# Redesigning a Nanobody Against a Plant SCP-Domain Protein

The target is an SCP domain-containing protein from the flowering plants (Magnoliopsida).

Target sequence: MAMAIATITTLNFHLSKGYETNNQMIQQFLEVQNQARKEVDIPPLKWDPKLATYARAYSNQRRGDCNLVHSSGPFGENIFWGQGNKWSVRDAVAQWVQEGVNYHHESNLCSSQDCTHYTQIVWRTTKNVGCAKVICNSGDTFITCEYYPHGNYVGARPY

Starting nanobody sequence: QVQLQESGGGLVQPGGSLRLSCAASGSISSPSHMGWYRQAPGKQRELVAAIDILGFPIYADSVKGRFTISRDNAKNTVYLQMNSLKPEDTAVYYCTARLGSNGLAYWGQGTQVTVSS

Computed backbone of the complex, before any changes:
């Protein structure tokens, strides 16, 4: 009785944790990005499994060198590298969204080196996102998000 | 080396039509995006329209409903059909192509479009 109950509870927790962790990761990718979009009054991104599949395949290609290099696909793309394996997907997305403090909408200019992660996140005509996280052979974290339709057209405004 | 050759510009009366075309050649094959920007005297270059390799178009608000972008992927050629032209559309129109959405953009030399009565 006690051993059977503990075994069932442990198994249910493990299966439930695995499923919730998968859904939790998707929600972590979406939640911060869609909050940023809500703040500028544009519709939320929807998760697209095809974009996520592309993001995973590309992230897996990078596992060997973990280099912060863009893929050659037709999608908008945000990539993140962090030393070590403790970077969450929320950490990466939050860093991208934080670029928004340097983005000046009236002039469409960035007061720092790069606002393009943020401007892709809040790109009004982008509808879908899909993302993946991998741990590289080095032990470092590589995270990729793919966006469709593509944003960040030169000289165009995100919103 | 990448070459973008625009054609189809010219002088037209208000309400008229023009069709621009641009072929990409050289070391660029299967550009992920092709498009058109324009620059009027004393103004900054602005996006007019772009289209990705999957066929999804984007337009500046000022040209929606009047301009139509299309592309022929086999020829690496993009087209801009410009209808109901207005004097405000007068500008040099530049073709652009990009291999990946985050890679280098290549630019044509430009073709003049002048809309005047």
């Amino acid at each position: 009785m006690a051993m059977a109950i503990a075994t069932i509870t442990t198994l249910n927790f493990h299966l439930s944790k695995g499923y919730e962790t998968n859904n939790q990761m998707i929600q972590q990718f979406l939640e911060v990005q869609n909050q940023a979009r809500k703040e500028v009054d544009i519709p939320p991104l929807k998760w697209d499994p095809k974009l996520a599949t592309y993001a995973r395949a590309y992230s897996n290609q990078r596992r060997g060198d973990c280099n912060l290099v863009h893929s050659s696909g037709p999608f908008g793309e945000n990539i993140f590298w962090g030393q070590g394996n403790k970077w969450s997907v929320r950490d990466a997305v939050a860093q991208w969204v934080q670029e928004g403090v340097n983005y000046h909408h009236e002039s469409n200019l960035c007061s720092s080196q790069d606002c393009t992660h943020y401007t892709q996140i809040v790109w009004r005509t982008t509808k879908n996102v899909g993302c993946a996280k991998v741990i590289c052979n080095s032990g470092d974290t590589f995270i990729t998000c793919e966006y469709y339709p593509h944003g960040n057209y030169v000289g165009a405004r995100p919103y | 080396q990448v070459q973008l050759q625009e054609s189809g510009g010219g002088l037209v009366q208000p309400g008229g039509s023009l069709r621009l075309s641009c072929a990409a050649s050289g070391s660029i094959s299967s550009p992920s995006h092709m498009g058109w920007y324009r620059q009027a005297p004393g103004k900054q270059r602005e996006l007019v329209a772009a289209i990705d390799i999957l066929g999804f178009p984007i337009y500046a608000d000022s040209v929606k409903g009047r301009f139509t972008i299309s592309r022929d992927n086999a020829k690496n050629t993009v087209y801009l059909q410009m209808n109901s032209l207005k004097p405000e559309d007068t500008a040099v129109y530049y073709c652009t192509a990009r291999l990946g959405s985050n890679g280098l953009a290549y630019w044509g030399q430009g073709t003049q479009v002048t809309v005047s009565s």

Nothing here was measured: the structures were computed, and each variant's binding was judged from its modelled complex with the target. Residues are numbered sequentially along each chain, not by an antibody scheme.

1. The first variant carried a single mutation in the binder's CDR3 loop, serine 101 to proline. Predicted binding was weaker than that of the starting design, which therefore remained the incumbent. In the start, Ser101 was richly connected: its backbone hydrogen-bonded to the backbone of the target's Gly73 and to the target's His150, its side chain hydrogen-bonded to the backbone of the target's Phe75, and it packed against His150. The model could not place Pro101 reliably, so no replacement contacts can be read. Proline has no hydroxyl group, so the side-chain bond to Phe75 could not have survived, which probably contributed to the loss.

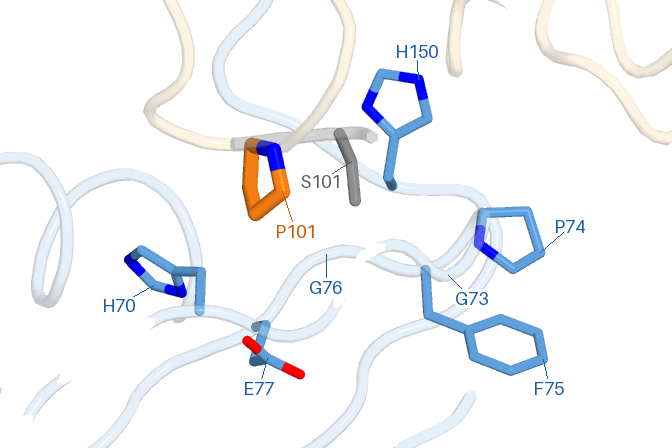
Serine 101 to proline, with the old side chain in gray, the new one in orange, and target residues including Gly73, Phe75 and His150 in blue. In every panel, a dashed line is a polar contact in that particular model; a bond that most other predictions lack is treated as absent in the text.

2. The next variant combined two neighboring CDR3 mutations, glycine 100 to alanine and serine 101 to proline. The calculation gave a predicted gain over the start, and this variant became the new incumbent. Gly100 had made only slight contact with the target's Ser72 and Gly73, whereas Ala100 packed against Ser72. Pro101 now settled against the target's Pro74 and His150. Elsewhere, the binder's His33 lost its packing on Pro74, and its Leu47 lost its packing on the target's Tyr153. Since proline 101 alone had been disfavored, alanine 100 evidently mattered in its company, perhaps because its small methyl group adds nonpolar surface. Alanine 100 without the proline was not tried.

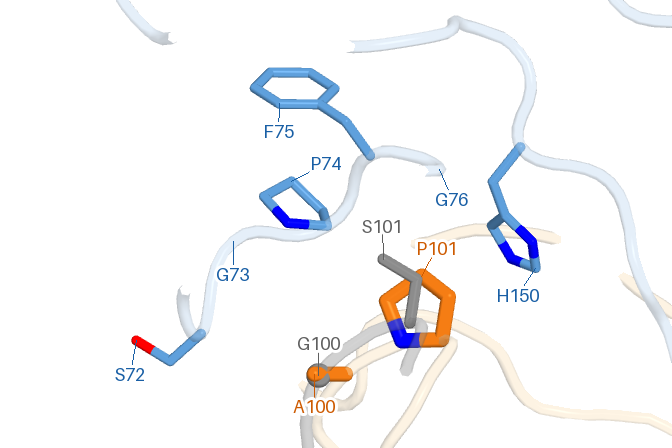
Glycine 100 to alanine and serine 101 to proline, shown beside the target's Ser72, Pro74 and His150.

3. Two CDR2 mutations came next, aspartate 52 to threonine and phenylalanine 56 to proline. The variant was heavily disfavored by the calculation, and the incumbent stayed in place. In the incumbent, Asp52 hydrogen-bonded to the target's Tyr148 and packed against it, while Phe56 lay against the target's Thr125 and Pro149. Neither replacement was placed with confidence. Threonine lacks aspartate's charge and proline lacks phenylalanine's aromatic ring, so either change could have hurt. The pair does not show which did.

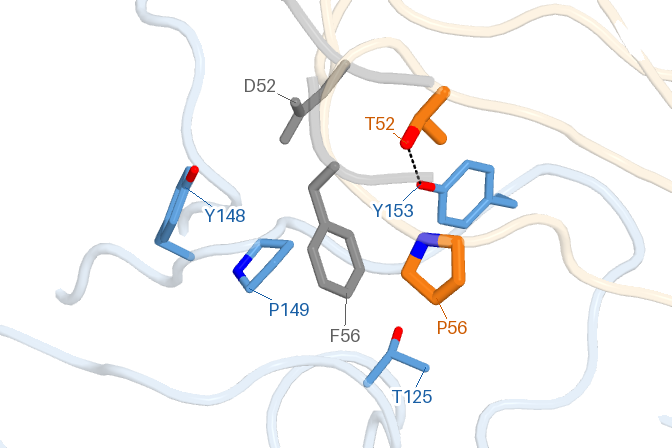
Aspartate 52 to threonine and phenylalanine 56 to proline, near the target's Thr125, Tyr148 and Pro149.

4. This variant returned alanine 100 to glycine and changed proline 101 to glutamate, both in CDR3. It was much less likely to bind, by the model, and was not carried forward. Gly100 went back to a slight touch on the target's Ser72 and Gly73. Glu101 gave up Pro74 but packed against the target's His70 and hydrogen-bonded to His150. The binder's His33 also regained its contacts with Pro74, including a side-chain hydrogen bond to that residue's backbone, and its Ile53 packed there too. With so many contacts gained, the list does not explain the large loss, and the two mutations cannot be separated.

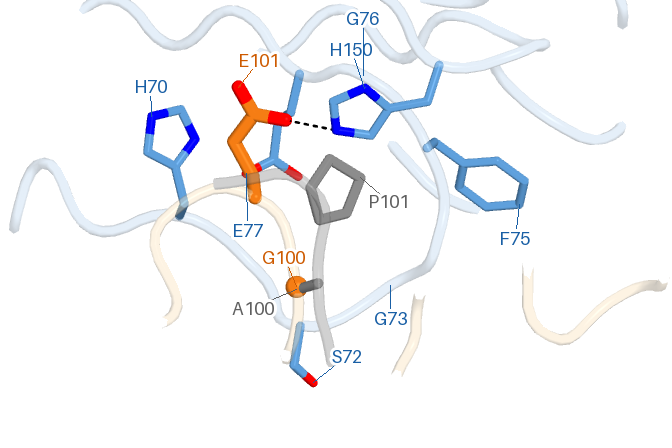
Alanine 100 to glycine and proline 101 to glutamate, with the target's His70, Ser72 and His150 among the residues drawn.

5. Here isoleucine 53 in CDR2 became leucine and asparagine 102 in CDR3 became lysine. Predicted binding was essentially unchanged, so the incumbent was kept. Ile53 had only grazed the target's Pro74, and Leu53 packed against it. Asn102 had both hydrogen-bonded to and packed against the target's His70; Lys102 kept the packing but lost the bond. A small gain at one position may have offset a small loss at the other, though the pair cannot confirm this.

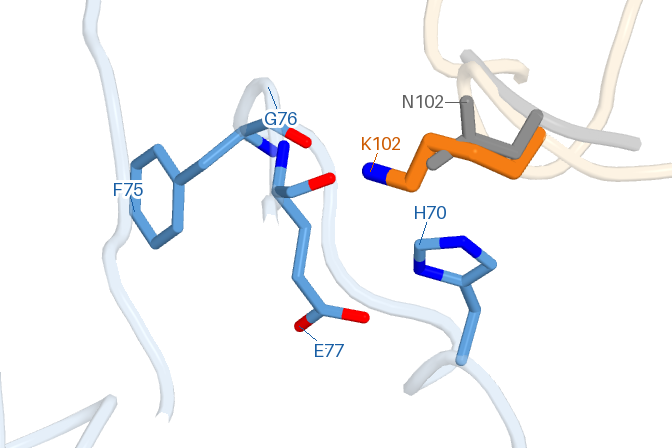
Asparagine 102 to lysine, with the target's His70, Phe75, Gly76 and Glu77.

6. A single CDR2 mutation followed, leucine 54 to threonine. The model returned a large predicted loss, and the incumbent was retained. Leu54 had packed against the target's Tyr148, a broad aromatic residue. Thr54 could not be placed reliably. Threonine is smaller and more polar than leucine, so it probably offers the tyrosine a poorer nonpolar surface. Because nothing else changed, the loss can be assigned to this position.

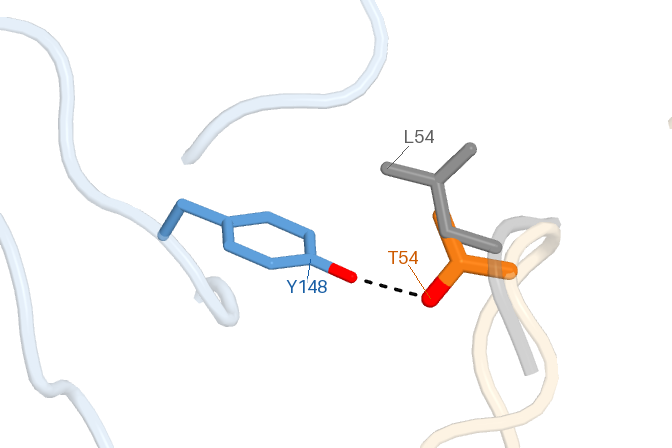
Leucine 54 to threonine, facing the target's Tyr148.

7. The next variant paired alanine 50 to glycine in CDR2 with asparagine 102 to aspartate in CDR3. Predicted binding was far weaker, and the incumbent held. Ala50 had packed against the target's Tyr153, and Asn102 had held the target's His70 through a hydrogen bond and packing. Neither new residue had a dependable position in the model. Glycine has no side chain with which to replace alanine's packing, which may account for part of the loss. How much came from aspartate 102 remains open.

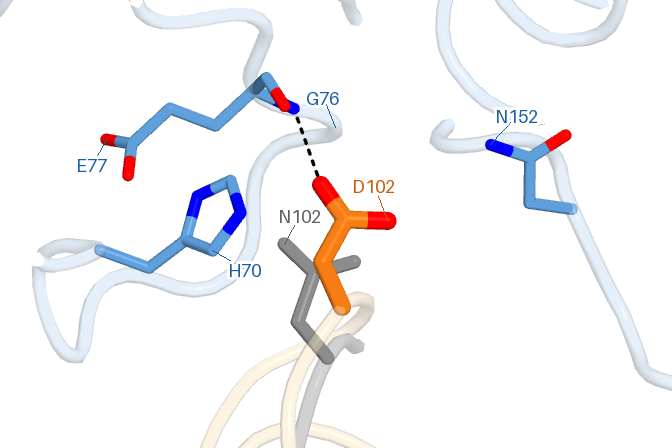
Asparagine 102 to aspartate, with the target's His70, Gly76, Glu77 and Asn152.

8. Isoleucine 58, at the far end of CDR2, was changed to proline. The calculation disfavored the variant, a plain loss rather than a large one, and the incumbent remained. Ile58 had packed against the target's Tyr153, and Pro58 did so too. The binder's Leu47 even regained packing on the same tyrosine. The contacts therefore do not explain the result. Proline is more rigid than isoleucine, and the loop may have tolerated that poorly, but this is only a guess.

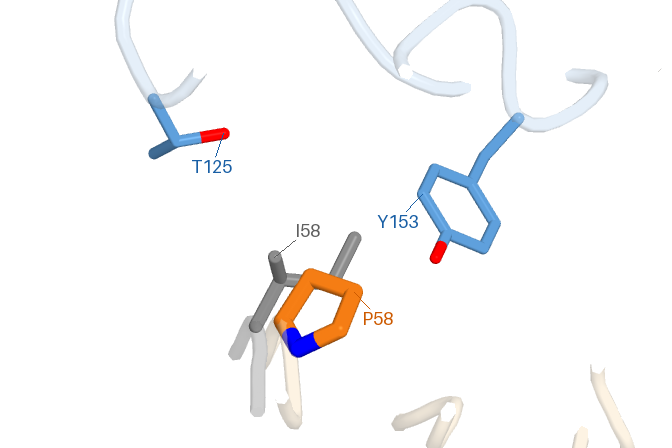
Isoleucine 58 to proline, with the target's Thr125 and Tyr153.

9. In this variant phenylalanine 56 in CDR2 became isoleucine and arginine 98 in CDR3 became histidine. It was strongly disfavored by the calculation and was set aside. Phe56 had rested on the target's Thr125 and Pro149, while Arg98 had made only marginal contact with the target's Val154. Neither replacement was confidently positioned. Isoleucine is nonpolar but not aromatic, so losing the flat ring beside Pro149 may have mattered. With arginine 98 changed as well, that remains unproven.

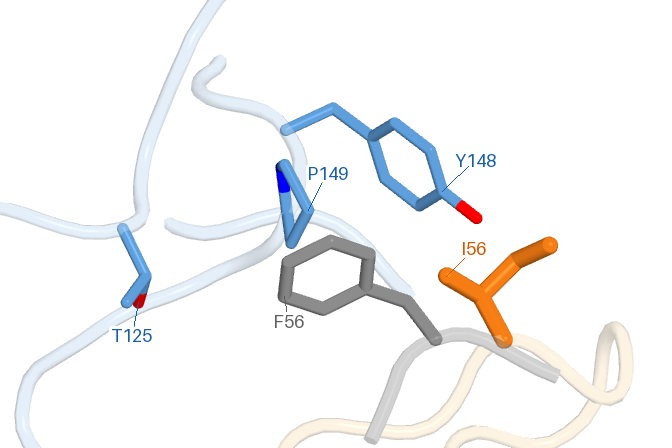
Phenylalanine 56 to isoleucine, beside the target's Thr125, Tyr148 and Pro149.

10. Alanine 100 in CDR3 was mutated to methionine, with no other change. The outcome was a large predicted loss, and the incumbent kept its alanine. Ala100 had packed neatly against the target's Ser72, but the model found no trustworthy position for Met100. Methionine is nonpolar like alanine but much longer, so size is the likelier problem: there may be too little room here for a long side chain.

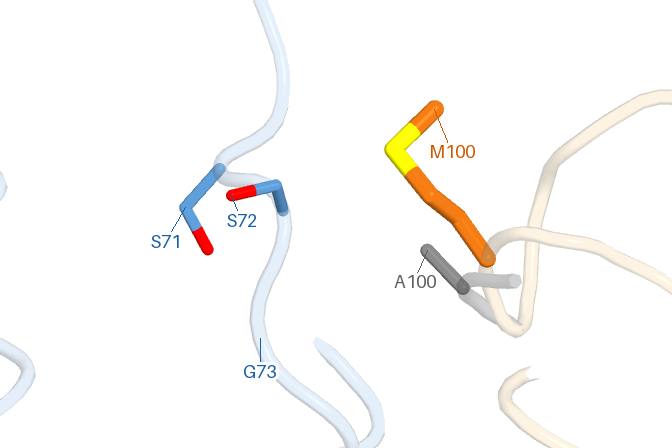
Alanine 100 to methionine, near the target's Ser71, Ser72 and Gly73.

11. Histidine 33 in CDR1 was changed to leucine and aspartate 52 in CDR2 to tryptophan. By the model, this variant was far less likely to bind, and the incumbent stood. His33 had hydrogen-bonded to the target's His150 and packed against both His150 and Tyr153. Asp52 had bonded to and packed against the target's Tyr148. Both new residues lacked a reliable placement. Leucine cannot hydrogen-bond through its side chain, and tryptophan is bulky and uncharged, so both positions are suspects and neither can be singled out.

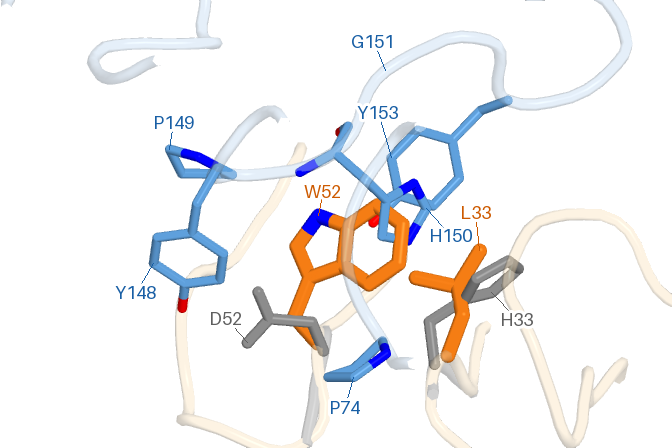
Histidine 33 to leucine and aspartate 52 to tryptophan, laid onto the earlier design's pose beside the target's Tyr148, His150 and Tyr153.

12. Leucine 54 in CDR2 became arginine, and proline 101 in CDR3 went back to serine. Predicted binding dropped sharply, and the variant was not adopted. Leu54 had covered the target's Tyr148, and Pro101 had packed against the target's Pro74 and His150. The model was unsure where either replacement lay. Arginine put a positive charge where a nonpolar side chain had been, a likely handicap. The effect of serine 101 beside alanine 100 cannot be read from this pair.

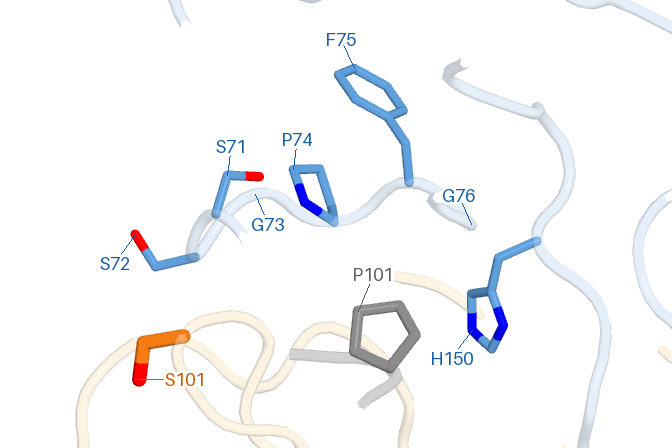
Proline 101 to serine, laid onto the earlier design's pose near the target's Pro74, Phe75 and His150.

13. Aspartate 52 in CDR2 was replaced by glutamate alone. The calculation saw no real difference, and the incumbent was left as it was. Asp52 had hydrogen-bonded to the target's Tyr148 and packed against it, and Glu52 did both as well. Glutamate is longer by one carbon but carries the same negative charge, which is probably why the exchange was neutral.

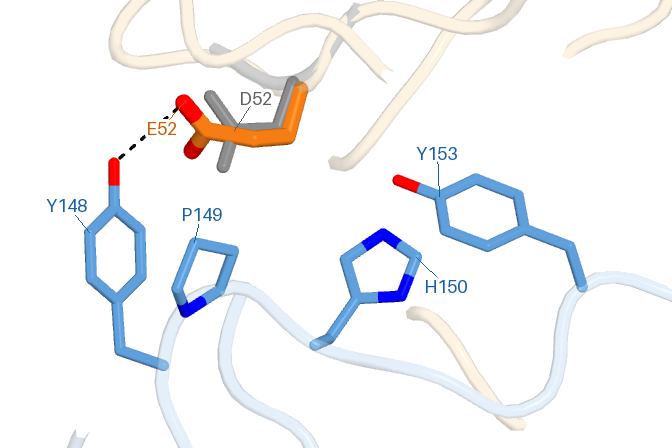
Aspartate 52 to glutamate, with the target's Tyr148, Pro149, His150 and Tyr153.

14. Leucine 54 in CDR2 was changed to valine and arginine 98 in CDR3 to tyrosine. The result was another large predicted loss, and the incumbent was unchanged. Leu54 had packed against the target's Tyr148, while Arg98 had only skimmed the target's Val154. Neither new side chain was placed with confidence. Valine is nonpolar but smaller than leucine, so it may cover Tyr148 less well. Tyrosine 98 could also have contributed.

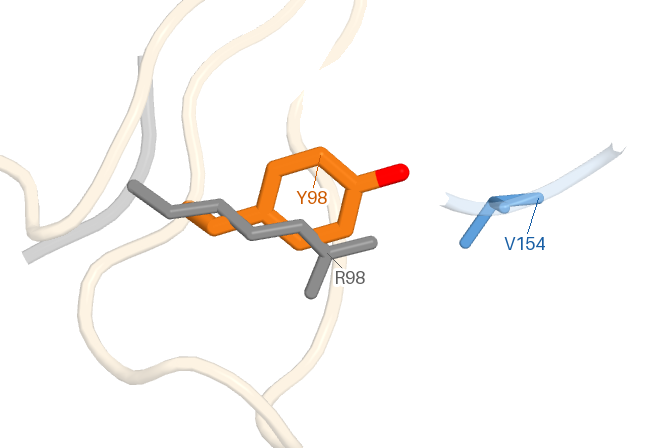
Arginine 98 to tyrosine, near the target's Val154.

15. This variant changed leucine 54 in CDR2 to phenylalanine and asparagine 102 in CDR3 to histidine. It was strongly favored by the calculation, a large predicted gain, and it became the new incumbent. Leu54 had touched only the target's Tyr148; Phe54 reached Pro74, Phe75 and Tyr148. Asn102 had bonded to and packed against the target's His70. His102 kept the packing, added packing on Glu77, and hydrogen-bonded through its side chain to Glu77's backbone. Larger aromatic side chains probably account for the wider contact at both positions, but the share owed to each is unknown.

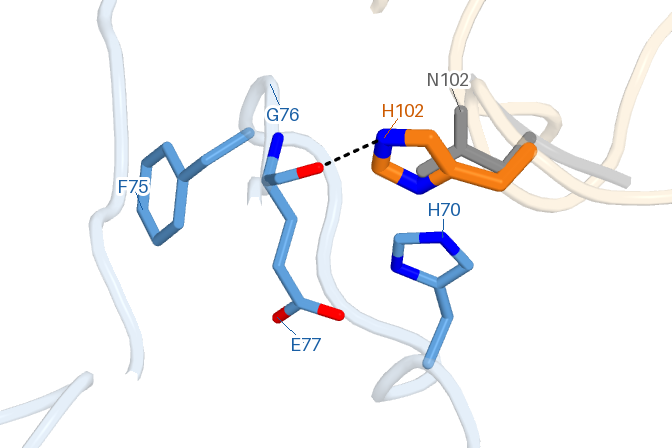
Asparagine 102 to histidine, with the target's His70, Phe75, Gly76 and Glu77.

16. Serine 32 in CDR1 was mutated to alanine on its own. The model predicted a further gain, and the variant replaced the incumbent. Ser32 had packed against the target's Pro74, and Ala32 packed there too, so the contacts themselves do not account for the improvement. Removing a hydroxyl group leaves a less polar surface against the proline, which may be the reason.

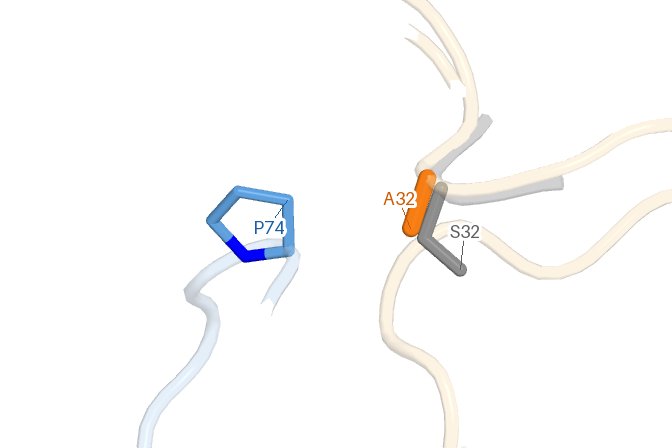
Serine 32 to alanine, against the target's Pro74.

That variant was the best of the series. It differs from the start by five mutations: serine 32 to alanine, leucine 54 to phenylalanine, glycine 100 to alanine, serine 101 to proline and asparagine 102 to histidine. Its predicted binding is far stronger than the start's, though whether it truly binds is unknown.

Final nanobody sequence: QVQLQESGGGLVQPGGSLRLSCAASGSISSPAHMGWYRQAPGKQRELVAAIDIFGFPIYADSVKGRFTISRDNAKNTVYLQMNSLKPEDTAVYYCTARLAPHGLAYWGQGTQVTVSS

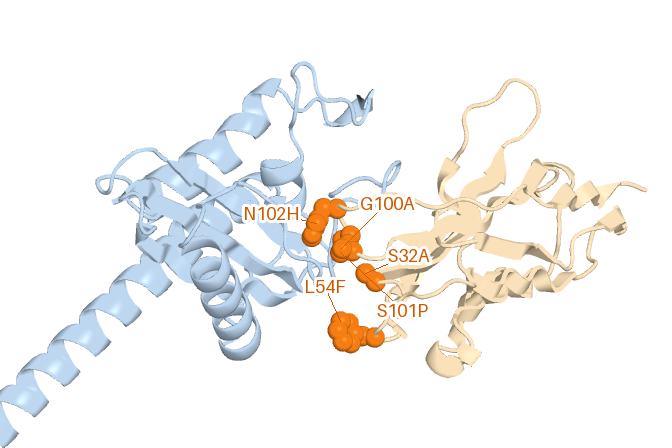
The whole final complex, with the target in pale blue, the binder in pale orange, and the side chains that differ from the start as orange spheres.

**What this target wants from a binder**

The predictions favor a binder that lays mostly nonpolar and aromatic side chains over the target's Pro74, Phe75, Tyr148, Pro149 and Tyr153, with a few polar groups at set points. Binder position 54 is central. It appears to want a large nonpolar side chain: threonine alone was costly, valine and arginine failed in pairs, and phenylalanine was part of the largest gain. Phenylalanine also looks best kept at 56, although both of its replacements were tested alongside other mutations.

Position 52 suits an acid facing Tyr148, with aspartate and glutamate interchangeable. Threonine and tryptophan there appeared only in failing pairs. Histidine 33, which meets His150 and Tyr153, is probably worth keeping, on similarly shared evidence. At position 58 isoleucine is preferred to proline, and at 50 alanine is a safer choice than glycine, whose one trial was confounded.

In CDR3, small is best at position 100: alanine worked with proline 101, while methionine was strongly disfavored. Proline 101 should be chosen together with alanine 100, since it was disfavored beside glycine. Position 102 should reach His70, and histidine, which also reaches Glu77, is the most promising choice seen, though its credit is shared with phenylalanine 54. At position 32, alanine is favored over serine against Pro74. Above all, the predictions advise against shrinking or charging position 54 and against a long side chain at 100.